# Reshaping an antibody Fv against a sigma-70 region 4 protein

The target is an Actinomadura protein containing an RNA polymerase sigma factor 70 region 4 type 2 domain, and the sequence may cover just one domain.

Target sequence: MGKHTGSLAPGLPGERARPAVVARAFQTLPSAHREILTETVFRDRSVNEAAATLGVPVDVVKVRVYHALRALNTALSAPHPMM

Starting Fv, VH and VL: VH: EVQLVESGGGLVQPGGSLRLSCAASGFFFWYRKMNWVRQAPGKGLEWVGEIRSKVDGETTHYAESVKGRFTISRDDSKNSLYLQMNSLKTEDTAVYYCARGPVMFGGRFYFNNKDYPWGQGTTVTVSS VL: DIVMTQTPLSLSVTPGQPASISCKSSQSLLHSDGYTYLNWVLQKPGQSPQRLIYEVSNRDSGVPDRFSGSGSGTDFTLKISRVEAEDVGVYYCMQTLTYWTFGQGTKLEIK

Here is the predicted structure of the unmutated complex.
Amino acid sequence: MGKHTGSLAPGLPGERARPAVVARAFQTLPSAHREILTETVFRDRSVNEAAATLGVPVDVVKVRVYHALRALNTALSAPHPMM
Amino acid sequence: EVQLVESGGGLVQPGGSLRLSCAASGFFFWYRKMNWVRQAPGKGLEWVGEIRSKVDGETTHYAESVKGRFTISRDDSKNSLYLQMNSLKTEDTAVYYCARGPVMFGGRFYFNNKDYPWGQGTTVTVSS
Amino acid sequence: DIVMTQTPLSLSVTPGQPASISCKSSQSLLHSDGYTYLNWVLQKPGQSPQRLIYEVSNRDSGVPDRFSGSGSGTDFTLKISRVEAEDVGVYYCMQTLTYWTFGQGTKLEIK
């Protein structure tokens, strides 16, 4: 992670982006990334359920989630005007 | 359906050890920070500690009252959270809950409002 | 550590009447990221805790709109506009800015 993302307080997991900012960044992602994040992060599907829904092995789901979250994190770091 | 189920509670003598488990189902456990919370009989809620996701270093933090005696661990392949309790004291008598934290990645958390399932609890009684 | 103090610790309410619970933190829960890390949690009799309100004023899914949260900085309030029998239980305020800390709880009973 770049040095512009920092811990904000002990016990917090890190920087938190506003929901509207997250939504905009999410919409810039390729459809495959949006699909896997929707199933796992937003719909609370387990890795096994997402694997079954998408018809892929569990290890493939894990890899796809990693890359989708990385892409989302990168998109959140991109410059944008304030609301 | 999102569920957290604690198990492993029981009766144990002071100075003894006990290992609690929390089985997670219905959600993507791997990137979640997880917490343990306890409630002594007739008392309020007390945070015990947390464990971060593996990708964020799997680091743990503990309340001062349990530091050095309790160890939180996780097994993402089994969607399970654990609490190893050593050197138990009578004041550790409580119902123990696991609770889900936010999705974490790369120094950020990606959570909108889903930080809410708590398990049903498992009872630990420490007495002679 | 951030100390959370609730008042009252017990509240007995006639059905249909309003209820109000105060929560004060020993330090501001407003972070420089613009978020205030204050939640309300309800533990109904015989049940595990469940979150009602997050970030001061946002109701969780399925929480009736008779529940409202307000406040800022160190002073927070949970209000129930018309108490119903199903609202009985213990209400906790909870900070998540620096790990977790709970208030002592407010027991709500029907009179």

The site combines a helical surface, including V65, Y66, L69, L72 and L76, with loops carrying E15, R16 and D44. Binder residues take the prefix H: (heavy) or L: (light), target residues take none, and numbering is sequential along each chain rather than by an antibody scheme. Every structure and binding outcome here is computed, and nothing is measured.

Each round makes its substitutions in the incumbent, meaning the best design so far, and is judged against it.

## Round 1: H:R108L

H:R108, in CDR-H3, forms a salt bridge with E15, rests against E15 and L76, and hydrogen-bonds to N73 and S77. For binding to the target, H:R108L is predicted to be detrimental. The variant has no reliably modelled pose. Leucine could suit L76, but it offers neither charge nor side-chain hydrogen bonds, which probably explains the loss.

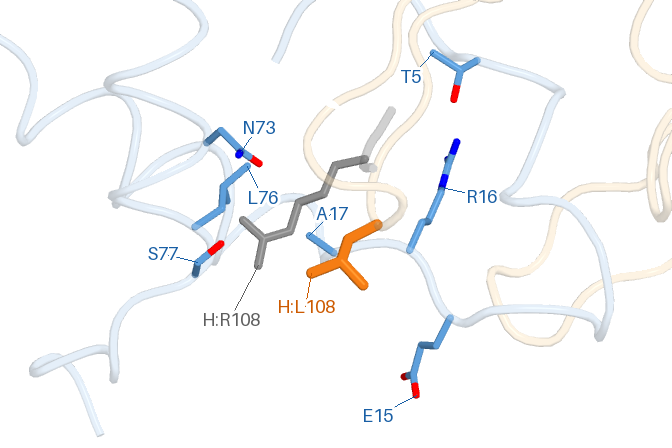
H:R108L near E15, N73, L76 and S77, with the old side chain gray, the new one orange and target residues blue. Only one of the repeated predictions is pictured each time, with dashes for its possible hydrogen bonds; the description keeps to bonds found in a majority of the models.

## Round 2: H:R108Y

The same arginine, linking loop residue E15 to the helix around N73, now becomes tyrosine. Calculations indicate that H:R108Y disfavors complex formation. The new contacts are too uncertain to describe. Tyrosine can hydrogen-bond, but a rigid, neutral ring seems a poor substitute for a flexible side chain ending in a positive charge.

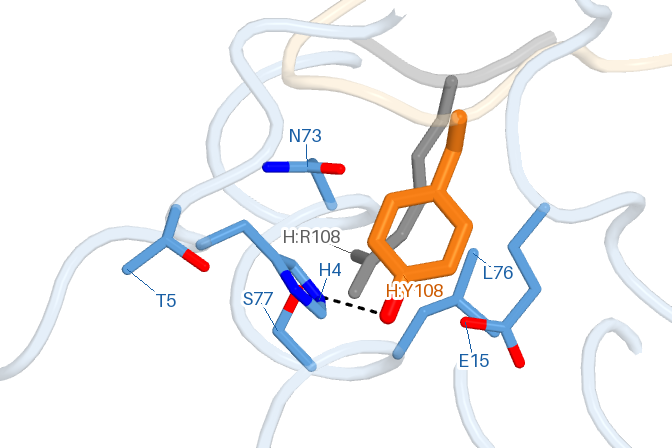
H:R108Y with target residues E15, N73, L76 and S77.

## Round 3: H:W30Q + L:E55F

H:W30 in CDR-H1 lies against K62, while L:E55 in CDR-L2 forms a salt bridge with R16. Variant versus incumbent: they are predicted to bind about the same, so the incumbent stays.

H:Q30 holds no steady contact and L:F55 only grazes R16. The pose shifts, bringing H:F28 onto K62 and L:Y37 onto R16, while L:Y35 leaves R16. Other residues taking over these partners may offset the losses.

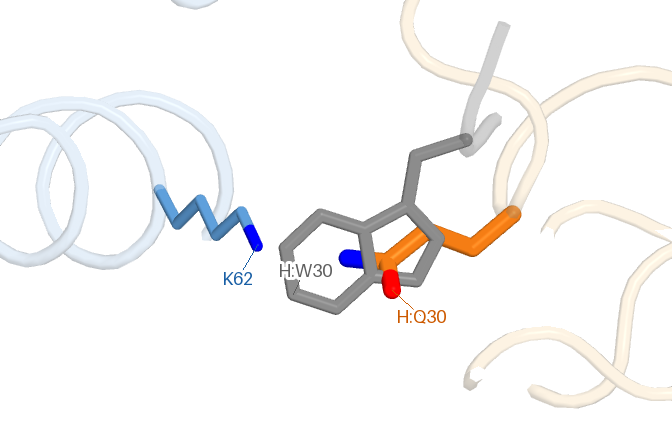
H:W30Q with target residue K62.

## Round 4: H:R100Y + L:Y35H

H:R100 in CDR-H3 pairs with the charge of D44. L:Y35 in CDR-L1 lies along R16 and R18 and hydrogen-bonds to the backbone of A17 and R18. Taken together, the substitutions appear roughly binding-neutral in the prediction and are not kept.

H:Y100 has no lasting contact, L:H35 touches and hydrogen-bonds to R16, and H:F28 gains contacts with V41 and D44. D44 still has H:R32 as a partner, which may soften the loss of the arginine.

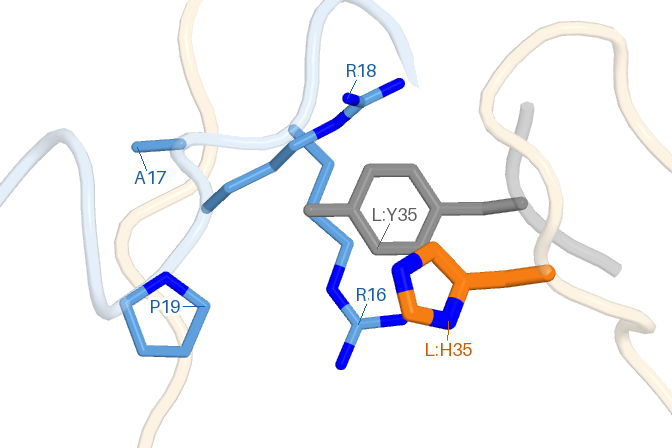
L:Y35H with target residues R16, A17, R18 and P19.

## Round 5: H:R52Y + H:F105I

H:R52 in CDR-H2 hydrogen-bonds to the L12 backbone, and H:F105 in CDR-H3 sits on Y66, L69 and R70. For target binding, this pair is computed to be detrimental. No dependable pose emerges. Isoleucine may cover the helix less well than a broad ring, or tyrosine may miss the backbone bond, but the effects cannot be separated.

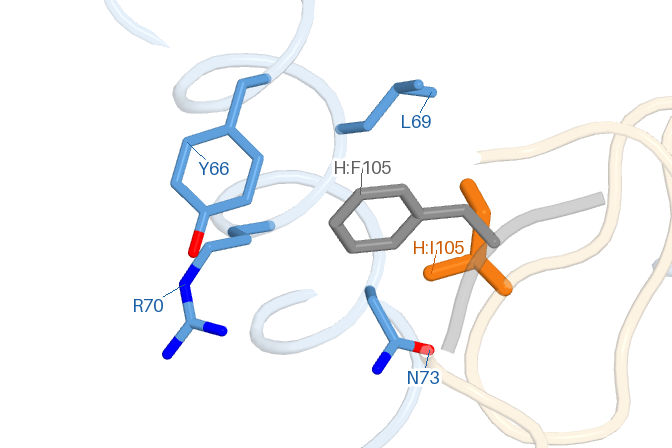
H:F105I with target residues Y66, L69, R70 and N73.

## Round 6: H:R108V

Valine replaces the CDR-H3 arginine that reaches E15, N73, L76 and S77. The calculations indicate that H:R108V works against complex formation. Its placement is uncertain, but a short, branched hydrocarbon is unlikely to span loop and helix, and it cannot satisfy the polar partners on either.

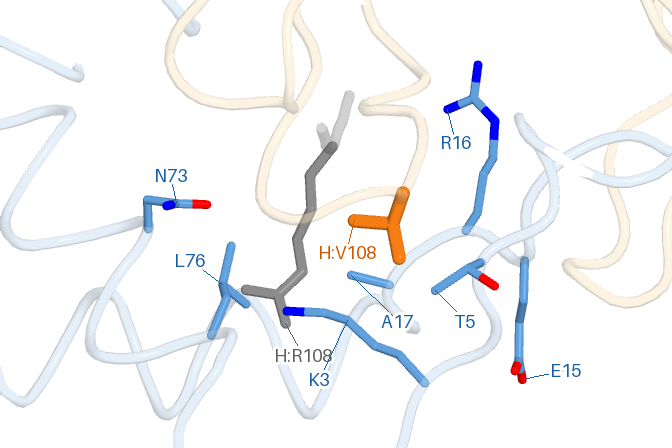
H:R108V with target residues E15, R16, N73 and L76.

## Round 7: H:R108E

This substitution reverses the charge of H:R108, the salt-bridge partner of E15. Against the incumbent, the variant is predicted to bind far more weakly. There is no trustworthy pose to inspect. A plausible reading is that neutral replacements forfeit the attraction to E15, while glutamate adds repulsion as well.

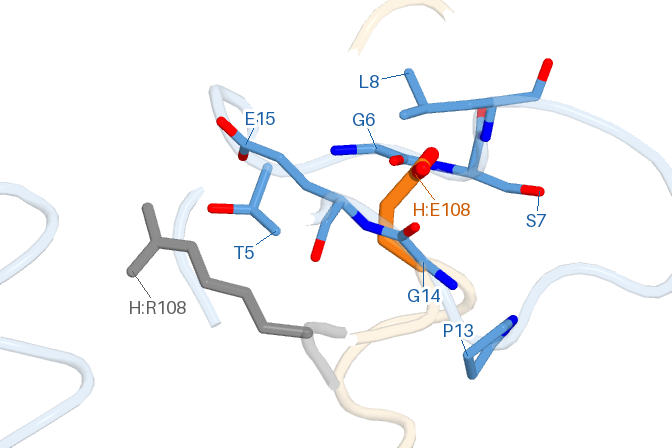
H:R108E laid onto the incumbent's pose, with target residues including P13, G14 and E15.

## Round 8: H:F111M + L:D33S

H:F111 in CDR-H3 and L:D33 in CDR-L1 each only brush R16. As a pair, the substitutions appear to disfavor modelled binding. The variant cannot be placed with confidence, and such faint original contacts do not explain the result. Altered loop shape or the loss of negative charge near R16 could contribute.

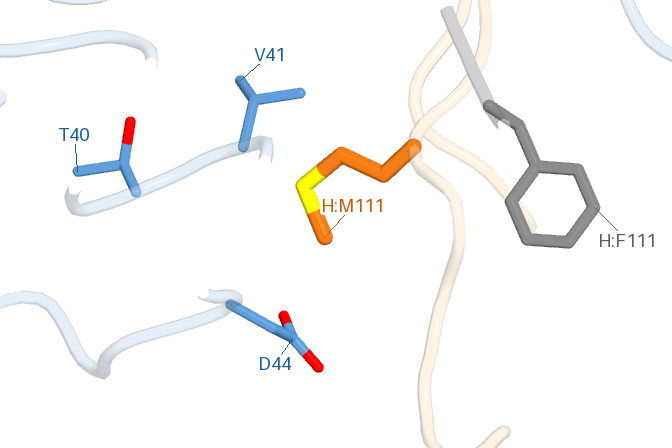
H:F111M with target residues T40, V41 and D44.

## Round 9: H:F109Y + H:Y110L

In CDR-H3, H:F109 lies along P13 through R16 and shares a backbone hydrogen bond with E15. H:Y110 contacts L72, N73 and L76 and hydrogen-bonds to N73. For binding to the target, the pair is predicted to be beneficial, and this variant becomes the incumbent.

In a shifted pose, H:Y109 rests on R16 and H:L110 on L72. H:F111 also reaches L72, L:Y37 meets R16, and L:Y99 hydrogen-bonds to the G11 backbone. L:E55 loses its salt bridge to R16, and L:H31 leaves L12. The smaller leucine may let CDR-H3 settle against the hydrophobic helix face, though neither substitution is tested alone.

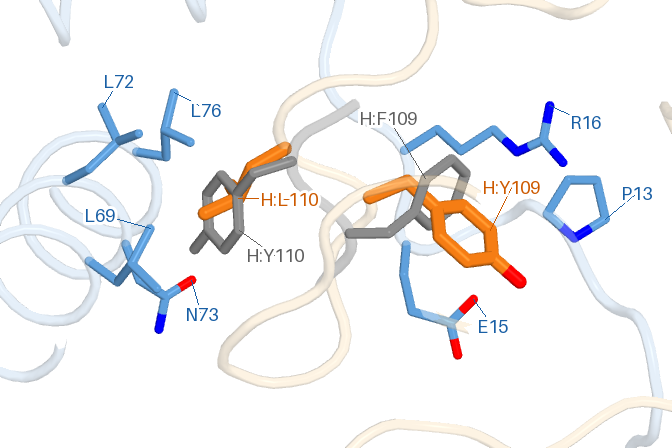
H:F109Y + H:Y110L with target residues E15, R16, L69, L72 and N73.

## Round 10: H:R32Y + H:K114F

H:R32 in CDR-H1 forms a salt bridge with D44, and H:K114 in CDR-H3 lightly touches F42 and D44. Calculations indicate that the pair strongly disfavors complex formation. No convincing pose is available. Swapping both positive side chains near D44 for bulky rings may leave that acid poorly compensated, or crowd its loop.

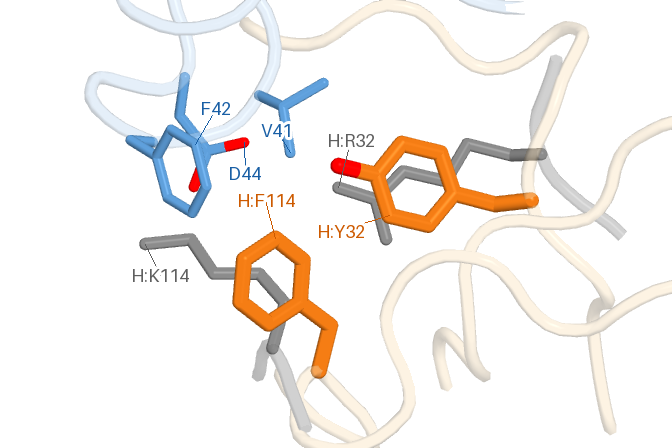
H:R32Y + H:K114F with target residues V41, F42 and D44.

## Round 11: L:T96D + L:Y99L

Both positions are in CDR-L3, where the L:T96 backbone hydrogen-bonds to R16 and L:Y99 bonds to the G11 backbone. Variant versus incumbent: the variant is predicted to bind tighter, and both substitutions carry forward.

L:D96 keeps the backbone bond, while L:L99 has no steady partner. The contacts alone do not account for the gain. Extra negative charge near R16 might help, although no new salt bridge is modelled.

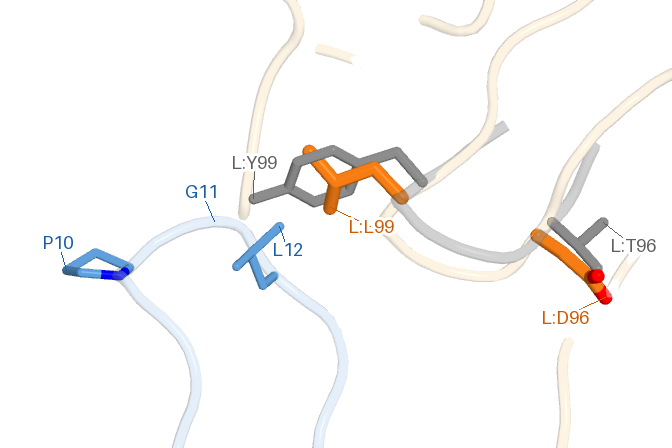
L:T96D + L:Y99L with target residues P10, G11 and L12.

## Round 12: H:K33V

H:K33 in CDR-H1 bonds to the G11 backbone in the starting design but has no stable target contact in the incumbent. Taken on its own, H:K33V appears to favor predicted binding, and it is kept.

Valine makes no steady contact either, but H:L110 now reaches L69. The effect is probably indirect, perhaps through better support for CDR-H3 or the removal of an unpaired charge.

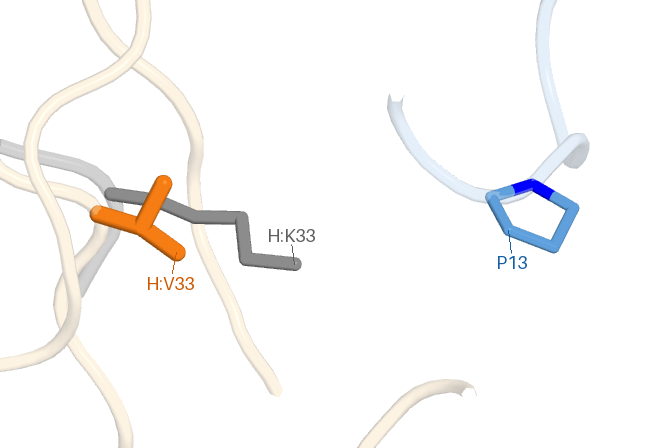
H:K33V with target residue P13.

## Round 13: H:W30D + H:F111Y

H:W30 leans on K62, and H:F111 by now nestles among V41, F42 and L72. For target binding, this combination is modelled as detrimental.

H:D30 gains a salt bridge to K62, but the pose shifts. H:Y111 trades the hydrophobic contacts for a backbone-to-backbone bond with A17, and H:L110 leaves L69. The added hydroxyl may be unwelcome in that nonpolar patch, though the loss of tryptophan could also matter.

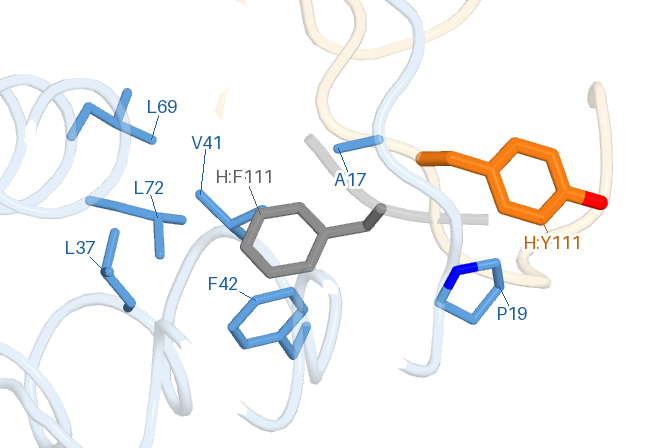
H:F111Y with target residues A17, V41, F42, L69 and L72.

## Round 14: H:R32N + L:L97F

H:R32 pairs with D44, and L:L97 in CDR-L3 hydrogen-bonds to R16 through its backbone. Calculations indicate that the pair is about neutral toward complex formation, so the incumbent stands.

H:N32 loses contact, but H:K114 picks up a salt bridge to D44. That backup is unavailable in round 10, which may explain the contrast. L:F97 keeps the backbone bond to R16, while H:F111 gains V22 and H:L110 loses L69.

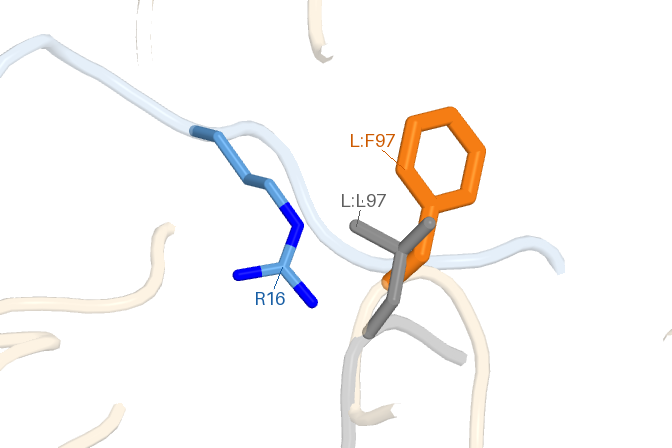
L:L97F with target residue R16.

## Round 15: H:R108I + H:F111I

H:R108 still engages E15, N73, L76 and S77, while H:F111 covers V41, F42 and L72. Compared with the incumbent, the variant is expected to bind much more weakly.

H:I108 retains only L76, H:I111 merely skims R16, and H:L110 slips off L69. Hydrophobicity alone seems insufficient, since both the arginine's polar network and the ring's packing disappear. Their shares of the loss are unknown.

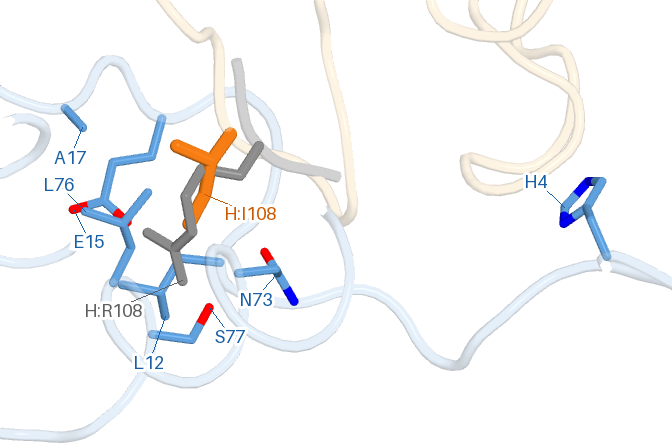
H:R108I with target residues E15, N73, L76 and S77.

## Round 16: H:Y31N + H:G106A

H:Y31 in CDR-H1 spreads across V65, Y66 and L69, and H:G106 in CDR-H3 just reaches N73. Taken together, the substitutions appear to disfavor computed binding sharply.

H:N31 keeps only L69, and H:A106 remains marginal at N73. H:R108 loses its hold on E15, and H:W30 moves from K62 to Y66. Asparagine probably covers too little helix, while alanine may restrict the turn that positions H:R108. Either could dominate.

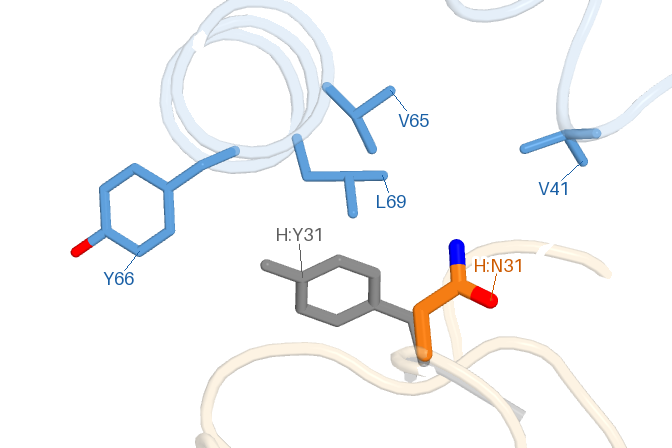
H:Y31N with target residues V41, V65, Y66 and L69.

## Round 17: H:F105I + L:Y37D

H:F105 lies over Y66, L69, R70 and N73, and L:Y37 in CDR-L1 both touches and hydrogen-bonds to R16. For binding to the target, the pair is predicted to be strongly detrimental.

H:I105 loses Y66, and H:L110 loses L69. L:D37 and L:D33 both form salt bridges with R16, but these apparently fail to repay the lost packing, perhaps because burying charges is costly. H:F105I also features in round 5, which casts suspicion on it without isolating it.

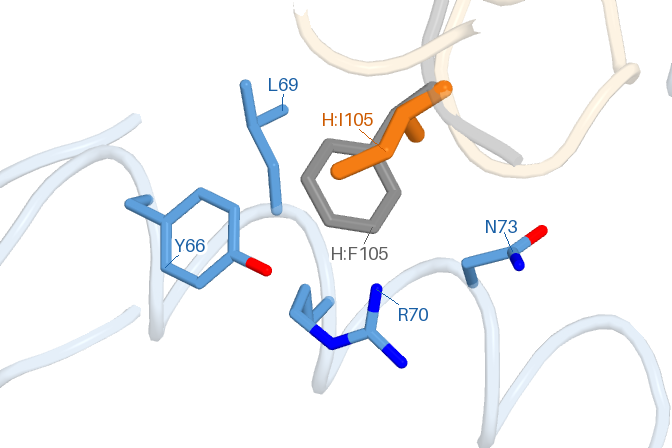
H:F105I with target helix residues Y66, L69, R70 and N73.

## The best design and what the target wants

The best design is the round 12 variant, carrying H:K33V + H:F109Y + H:Y110L + L:T96D + L:Y99L. It is predicted to bind far better than the start, with a confidently modelled interface.

Final sequence: VH: EVQLVESGGGLVQPGGSLRLSCAASGFFFWYRVMNWVRQAPGKGLEWVGEIRSKVDGETTHYAESVKGRFTISRDDSKNSLYLQMNSLKTEDTAVYYCARGPVMFGGRYLFNNKDYPWGQGTTVTVSS VL: DIVMTQTPLSLSVTPGQPASISCKSSQSLLHSDGYTYLNWVLQKPGQSPQRLIYEVSNRDSGVPDRFSGSGSGTDFTLKISRVEAEDVGVYYCMQDLTLWTFGQGTKLEIK

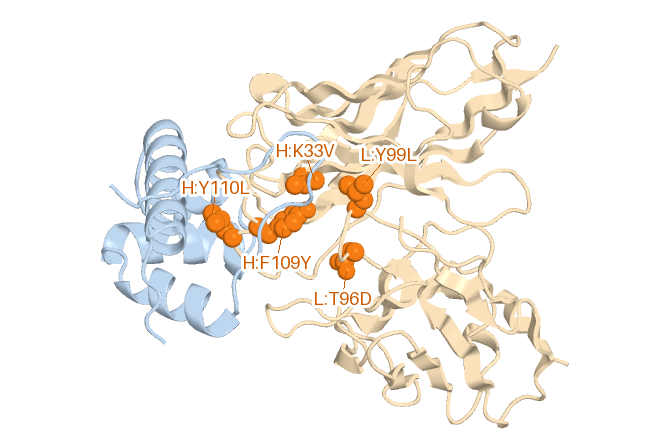
The final complex, with the target pale blue, the binder pale orange and side chains that differ from the start as orange spheres.

The predictions most clearly favor arginine at H:108, joining E15 to N73 and S77. On the helical surface, they favor aromatic rings at H:31 and H:105, and nonpolar side chains around L72, namely leucine at H:110 and phenylalanine at H:111. Those packing preferences come from paired substitutions, so they are less certain.

Around R16, the favored arrangement includes tyrosines at H:109 and L:37 and backbone bonds from L:96 and L:97, with L:D96 and L:L99 preferred as a pair. D44 seems to want positive charge nearby, supplied by some combination of H:R32, H:R100 and H:K114. At H:33, valine is favored over lysine even without direct contact.

The predictions argue against replacing H:R108, especially with an acid, against shrinking the rings on the helical surface, and against removing several positive charges near D44 at once. They also caution against trading packing for a new salt bridge, since both variants that do so are predicted to bind more weakly.